Reading the interface of a minibinder for sugar fermentation stimulation protein A

The surface this binder covers on sugar fermentation stimulation protein A, from Serratia rubidaea, combines the edge of a strand, a neighbouring nonpolar patch and several charged side chains. The binder, 85 residues long, lays its second strand along that edge and its third helix across the patch, while its first helix meets a target loop. All structures and binding effects described here are predicted by computation, not measured in a laboratory.

Target sequence: MREAIEHNLISELSGYSKISGEVKYGSENSRIDLLLQAENQVNCYIEVKSVTLLQQQRGYFPDAVTLRGQKHLRELQNVVESGQRAVLFFAVLHSGIDQVAPAHHIDAHYAALLAQVQQAGVEVVCYGAKLSPDGICLTDKLPFFID

Starting binder: GESFMEELEEYLEKIGEKELLKALKKVYEEYKKSKEGEEKEYTFSFKGKGNLEFTFNIEFTNEEELEEEFEKVILRYLIVMAANQ

Modelled complex:
């Protein structure tokens, strides 16, 4: 924790003062993992996904077909289209993973939809995480590739 | 269970997150007084370091789900803290 904070590793999400978790939003009873708010900034809606699948030295998400994940992508695009900020945050909990891609071979629709929503303005960020006796420590920003 | 809460308390005290710990213990004590098997919804707020205001809403029906919700709250909190040193 302290080491990640001292490195200021998640600059993309800085500058907010009010944080709400598990907030209901949208017209279909959806809940966003995090809502970040500050005076003079549009709201930032964040979905957090864990990346644990390692194949051939690359991390992949999802590890199974995920209709809920596909719905979340559409909801994040709606947020951007309404003029607010949307972020898909990949937390990488496997030390052997140093880059991330969508799992086209597992859920091709998720991968295609992710490419679409990113082009529409949904931000995608990936950070490594290390579990230790002192807690969860976010490490380095990792590259995300749409193949 | 009690062992989960003991581990959680030890961890959060070690990393200096007393306000988060206080909030989660209060939710756990309220859970222990409630009827098992019914869906519960709790909303709680606390101030994190740096005057950051946190509000979380969790829903669960049993102790295993409550523990999962606590783990999710902690991860989300830590992500925000990493972003806002």
């Amino acid at each position: 924790m302290r080491e990640a904070i001292e490195h200021n590793l998640i600059s993309e999400l800085s500058g907010y003062s009010k944080i709400s978790g598990e907030v209901k939003y949208g017209s279909e009873n959806s809940r966003i993992d995090l809502l970040l708010q500050a005076e003079n900034q549009v709201n930032c809606y964040i979905e957090v996904k864990s990346v644990t699948l390692l194949q051939q030295q690359r991390g992949y998400f999802p590890d199974a077909v995920t209709l809920r994940g596909q719905k979340h992508l559409r909801e994040l695009q709606n947020v951007v289209e309404s003029g607010q900020r949307a972020v898909l945050f990949f937390a990488v909990l496997h030390s052997g993973i140093d880059q991330v891609a969508p799992a086209h071979h597992i859920d091709a629709h998720y991968a295609a939809l992710l490419a679409q929503v990113q082009q529409a303005g949904v931000e995608v960020v990936c950070y490594g995480a290390k579990l230790s006796p002192d807690g969860i420590c976010l490490t380095d920003k990792l590259p995300f590739f749409i193949d | 269970g009690e062992s989960f809460m003991e581990e959680l308390e030890e961890y959060l005290e070690k990393i200096g997150e007393k306000e988060l710990l206080k909030a989660l213990k209060k939710v756990y004590e309220e859970y222990k007084k409630s009827k098992e098997g019914e869906e519960k919804e709790y909303t709680f707020s606390f101030k994190g370091k740096g005057n950051l205001e946190f509000t979380f809403n969790i829903e669960f029906t049993n102790e295993e789900e409550l523990e999962e919700e606590f783990e999710k709250v902690i991860l989300r909190y830590l992500i925000v803290m990493a972003a806002n040193q």

Each variant makes one change to the binder and is compared with the parent sequence, meaning the best design up to that point.

1. What does Y11→R do in the binder's first helix? The modelled interface improves, and this variant becomes the parent sequence. Y11 lies against target D134 and G135 and hydrogen-bonds to the backbone of I136, whereas arginine keeps no lasting contact. Binder E59 also stops packing against target R31. These losses do not explain the gain, although a positive charge may suit the surroundings of the target's acidic D134.

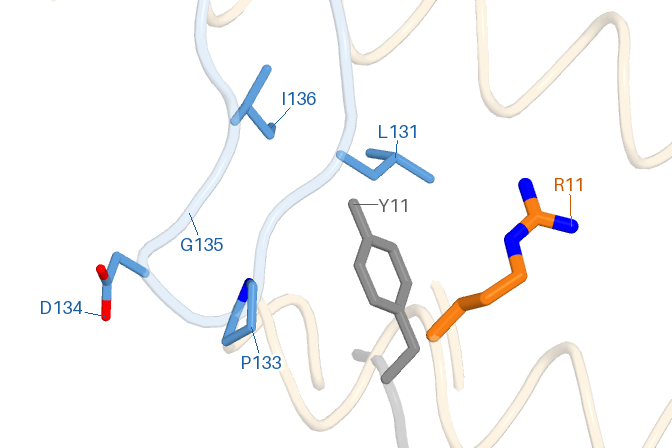
Y11→R beside target D134, G135 and I136, with the old side chain gray, the new one orange and target residues blue. Here and below, any dashes link polar atoms that lie close in one sampled model; the text goes by what most predictions agree on, which may be fewer bonds.

2. How does F54→Y fare in the binder's second strand? The modelled interface deteriorates sharply, and the change is dropped. F54 rests on target I19, but with tyrosine the binder has no reliably predicted placement. The only addition is a hydroxyl, which may be hard to accommodate in a close nonpolar contact.

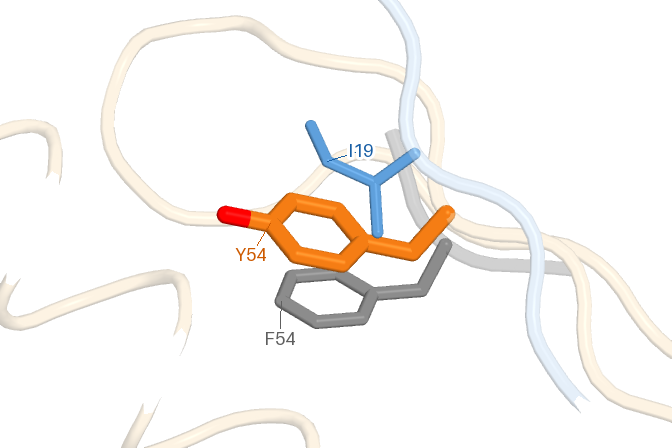
F54→Y with target I19.

3. What about E53→F, one position earlier? Predicted binding is reduced, so glutamate stays. Both residues make the same backbone hydrogen bonds to target S17 and I19, the kind that join neighbouring strands into a sheet. The contacts therefore leave the decline unexplained.

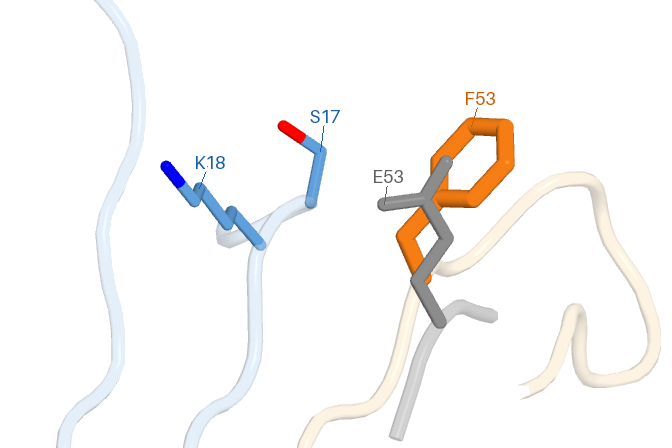
E53→F near target S17 and K18.

4. What follows from the charge reversal E59→K, further along that strand? Predicted binding is essentially unchanged, and the parent sequence stands. A salt bridge to target R31 gives way to two positive charges close together. However, binder E41 now pairs with R31, and binder N57 adds a hydrogen bond to it, which may offset the loss.

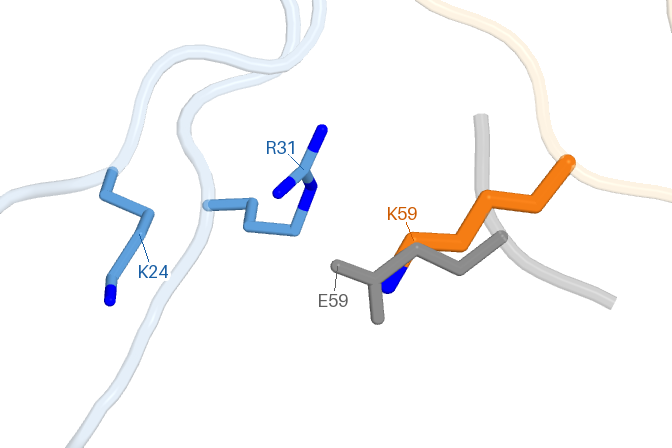
E59→K near target K24 and R31.

5. How does the binder's third helix respond to I79→F? Predicted affinity is lower, and isoleucine is retained. The ring keeps the contacts with target V48 and F89 and adds L34, while binder E41 gains a salt bridge to target K24. But binder A83 loses touch with target L13, suggesting that the extra bulk shifts the helix on the nonpolar patch.

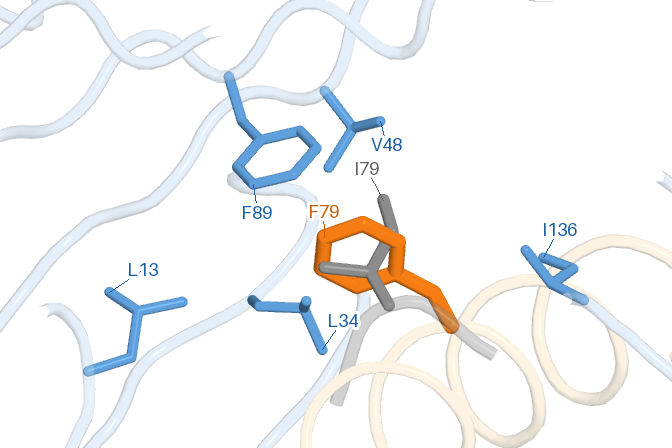
I79→F among target L13, L34, V48 and F89.

6. What comes of N84→H, near the binder's C-terminus? Predicted affinity stays about level, so the change is not adopted. Asparagine only grazes the target loop from L13 to Y16. Histidine lies against S14 and Y16 there and hydrogen-bonds to the backbone of G15 and Y16. Added contacts evidently need not bring an advantage.

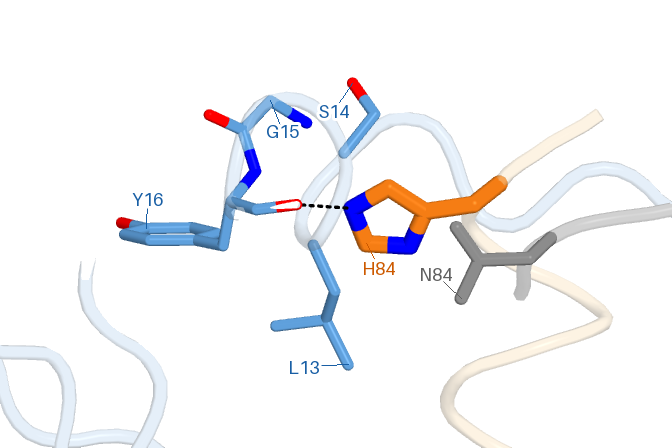
N84→H beside target L13, S14, G15 and Y16.

7. What is the effect of L78→V in the third helix? The modelled interface is neither better nor worse, and leucine stays. The shorter, branched valine turns a glancing contact with target I136 into proper packing, and binder E59 settles against target R31 again. Either nonpolar residue seems to serve here.

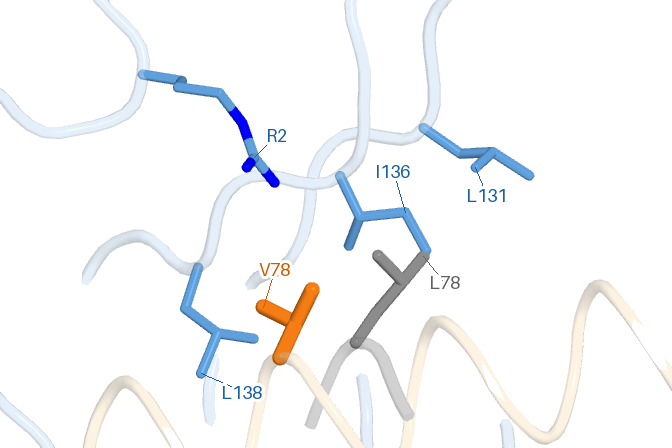
L78→V near target L131, I136 and L138.

8. Where does A83→V lead, near the end of the same helix? Predicted binding is greatly reduced, and the variant is discarded. Alanine sits against target L13, while the valine variant yields no dependable model of the complex. The likely reading is that the helix approaches too closely here to fit two more methyl groups.

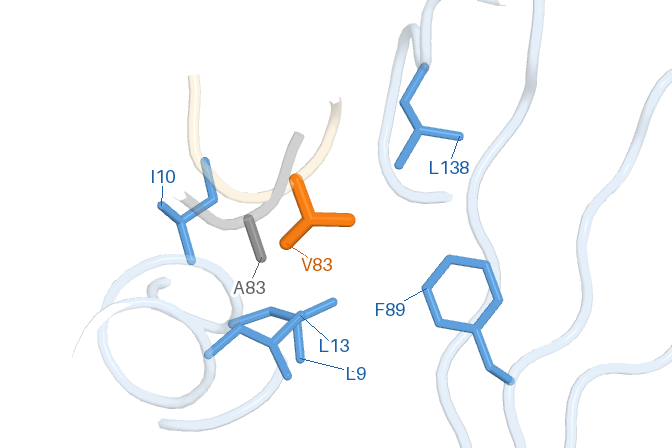
A83→V among target L9, I10, L13 and F89.

9. What happens with L75→F, earlier in the third helix? Predicted affinity is higher, and the change joins the parent sequence. Leucine only brushes target V48, whereas phenylalanine reaches A91 and I136. Binder N57 also gains a hydrogen bond to target R31. The ring probably fills nonpolar space that leucine leaves open, in contrast to the apparent crowding at position 79.

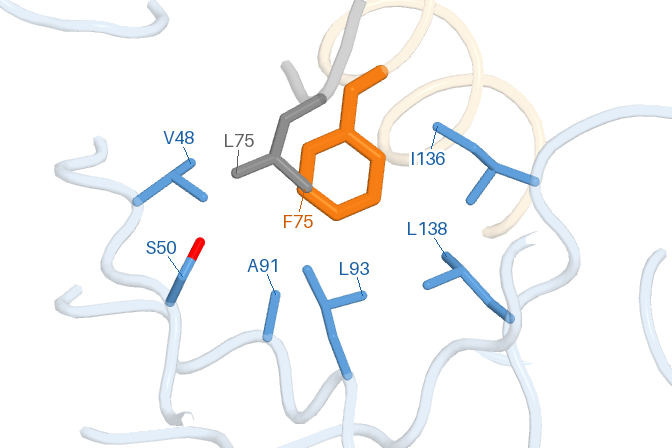
L75→F among target V48, A91 and I136.

10. How does N84→Y compare with the updated parent sequence? The modelled interface deteriorates, so asparagine remains. Its hydrogen bond to the backbone of target G15 expands into bonds with L13, G15 and Y16, plus packing on S14. Elsewhere, binder E59 gains target K24 and binder L78 gains target G135. Yet binder A82 loses both its packing and its backbone bond with target I10, and the new N57 bond to target R31 disappears. Engaging this loop may come at the expense of other contacts.

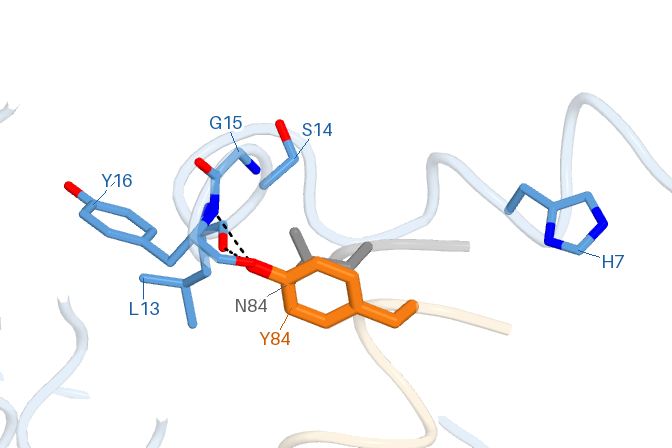
N84→Y beside target L13, S14, G15 and Y16.

11. What does the flexible side chain of E53→M do in the second strand? Predicted affinity is lower, and the change is set aside. As with phenylalanine, the backbone bonds to target S17 and I19 persist, so the contacts offer no explanation. Both replacements are nonpolar, which hints that glutamate's charge or polarity is useful, perhaps because target K18 is nearby.

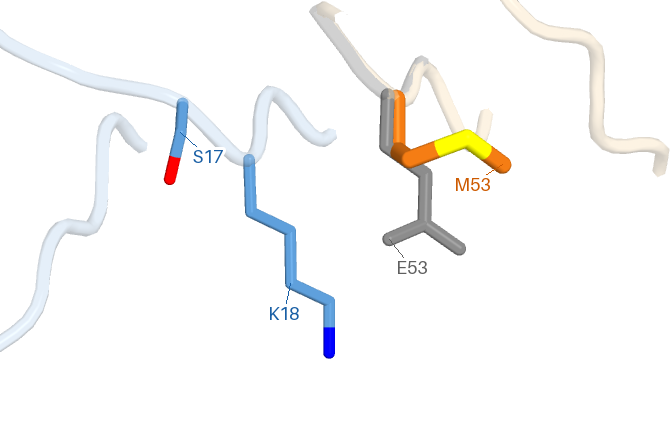
E53→M near target S17 and K18.

12. What results from reversing the charge with R76→E in the third helix? Predicted binding is about the same, and the parent sequence is kept. Glutamate still packs against target D33 and L34, but trades the salt bridge with D33 for an uneasy closeness to both E22 and D33. New salt bridges may compensate: binder K72 pairs with target E22, and binder E41 and E59 with target K24.

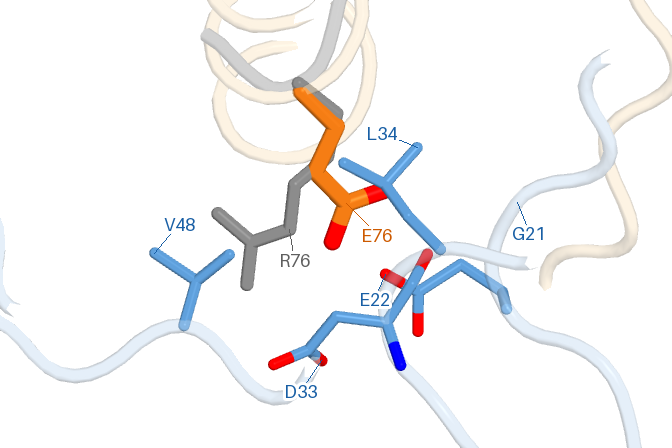
R76→E among target E22, D33, L34 and V48.

13. And what if that position carries no charge, as in R76→L? Predicted binding is improved, and this variant becomes the parent sequence. Leucine keeps the packing on target D33 and L34 and extends it to V48. Binder K72 takes over the salt bridge to D33 and lies against target E22, while binder E59 pairs with target K24. The gain survives the loss of binder F75's contact with target A91 and binder A82's backbone bond to target I10. Taken with the glutamate variant, this suggests that position 76 benefits from nonpolar packing and can leave charge pairing to a neighbour.

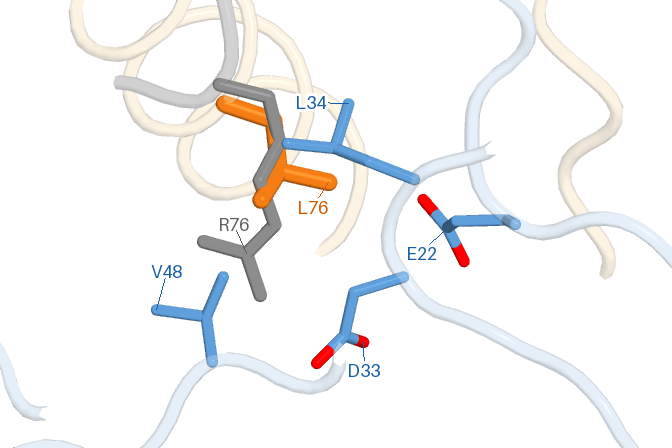
R76→L among target E22, D33, L34 and V48.

14. What does K14→R do in the first helix? The modelled interface holds steady, and the change is not carried forward. In this parent sequence, lysine has no persistent target contact. Arginine forms a salt bridge with target D134 and a hydrogen bond to the backbone of P133. Such bonds may be worth little if they must compete with surrounding water.

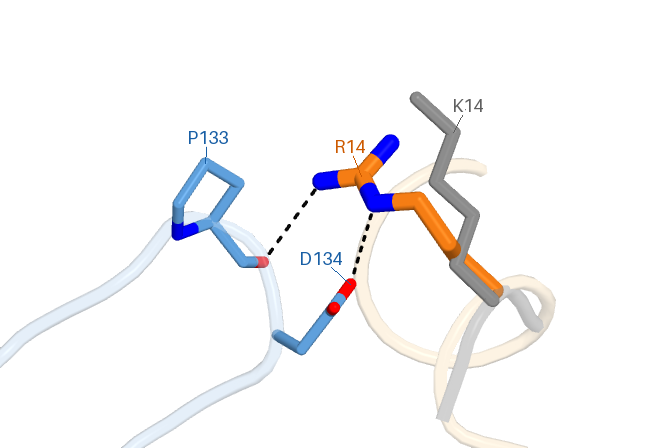
K14→R beside target P133 and D134.

15. How does L52→N fare in the second strand? Predicted binding is reduced, so leucine is retained. Leucine covers target S17 and I19, while asparagine touches only I19. A polar amide is probably a poorer cover for that isoleucine, and it gives up the contact with serine as well.

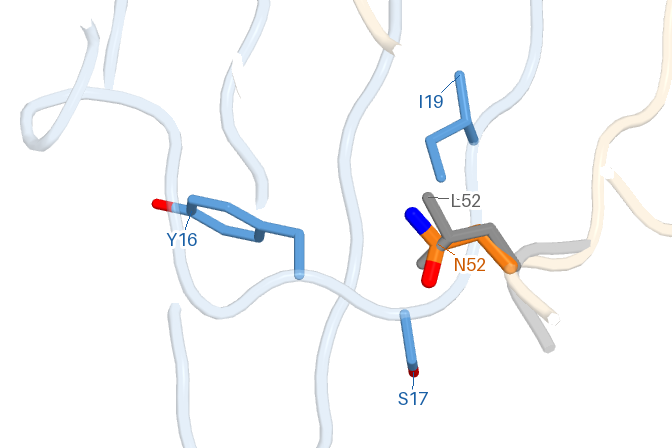
L52→N near target Y16, S17 and I19.

16. What is the outcome of E69→R in the third helix? Predicted affinity barely moves, and the parent sequence stands. Glutamate sits near the like charge of target E22; arginine removes that pairing but finds no stable partner. Binder K72 switches from packing against E22 to forming a salt bridge with it. The apparent repulsion seems to cost little.

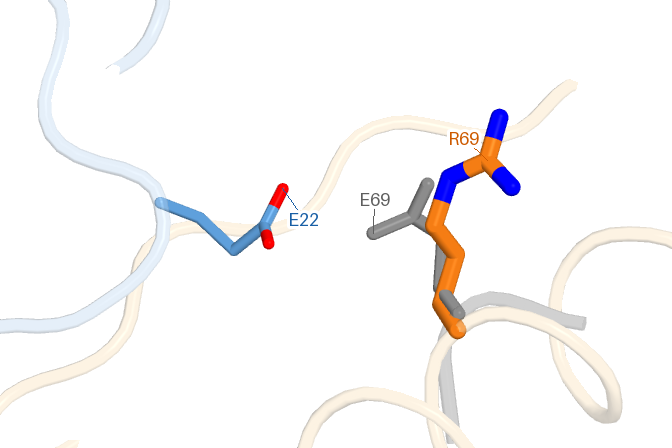
E69→R near target E22.

The best design overall carries Y11→R, L75→F and R76→L. Its modelled interface is much improved over the starting binder's and is predicted with confidence.

Final binder: GESFMEELEERLEKIGEKELLKALKKVYEEYKKSKEGEEKEYTFSFKGKGNLEFTFNIEFTNEEELEEEFEKVIFLYLIVMAANQ

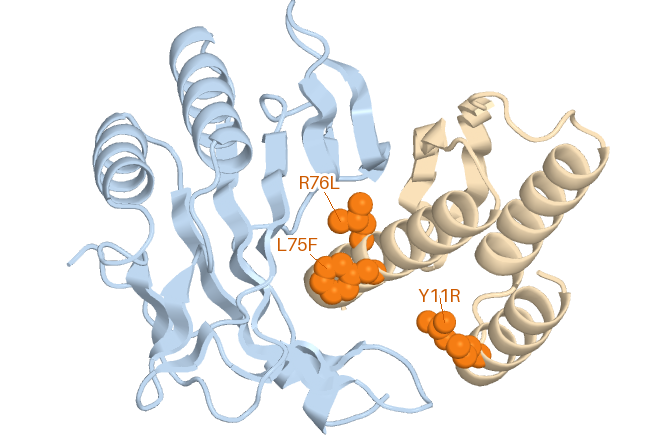
The whole final complex, with the target pale blue, the binder pale orange and the side chains that differ from the start as orange spheres.

For this target, the predictions favor a binder strand whose residues 53, 55 and 57 pair through their backbones with target S17, I19 and G21. Nonpolar L52 and F54 cover target I19, and more polar replacements are best avoided. Position 53 prefers glutamate to the nonpolar residues tried.

On the third helix, the predictions favor nonpolar side chains sized to their sites: phenylalanine at 75 against target V48 and I136, leucine at 76 against target D33, L34 and V48, isoleucine at 79 against target V48 and F89, and a small alanine at 83 against target I10 and L13. Binder V80 adds packing on target I19 and L34. Extra bulk at 79 or 83 is disfavored, as is tyrosine at 84.

Around this core, binder K72 meets target D33, and binder E41 and E59 meet the target's basic side chains, but these pairings rearrange readily. Arginine is favored over tyrosine at 11 for reasons the contacts leave unclear, while the changes tried at 14, 59 and 69 make little difference to predicted binding.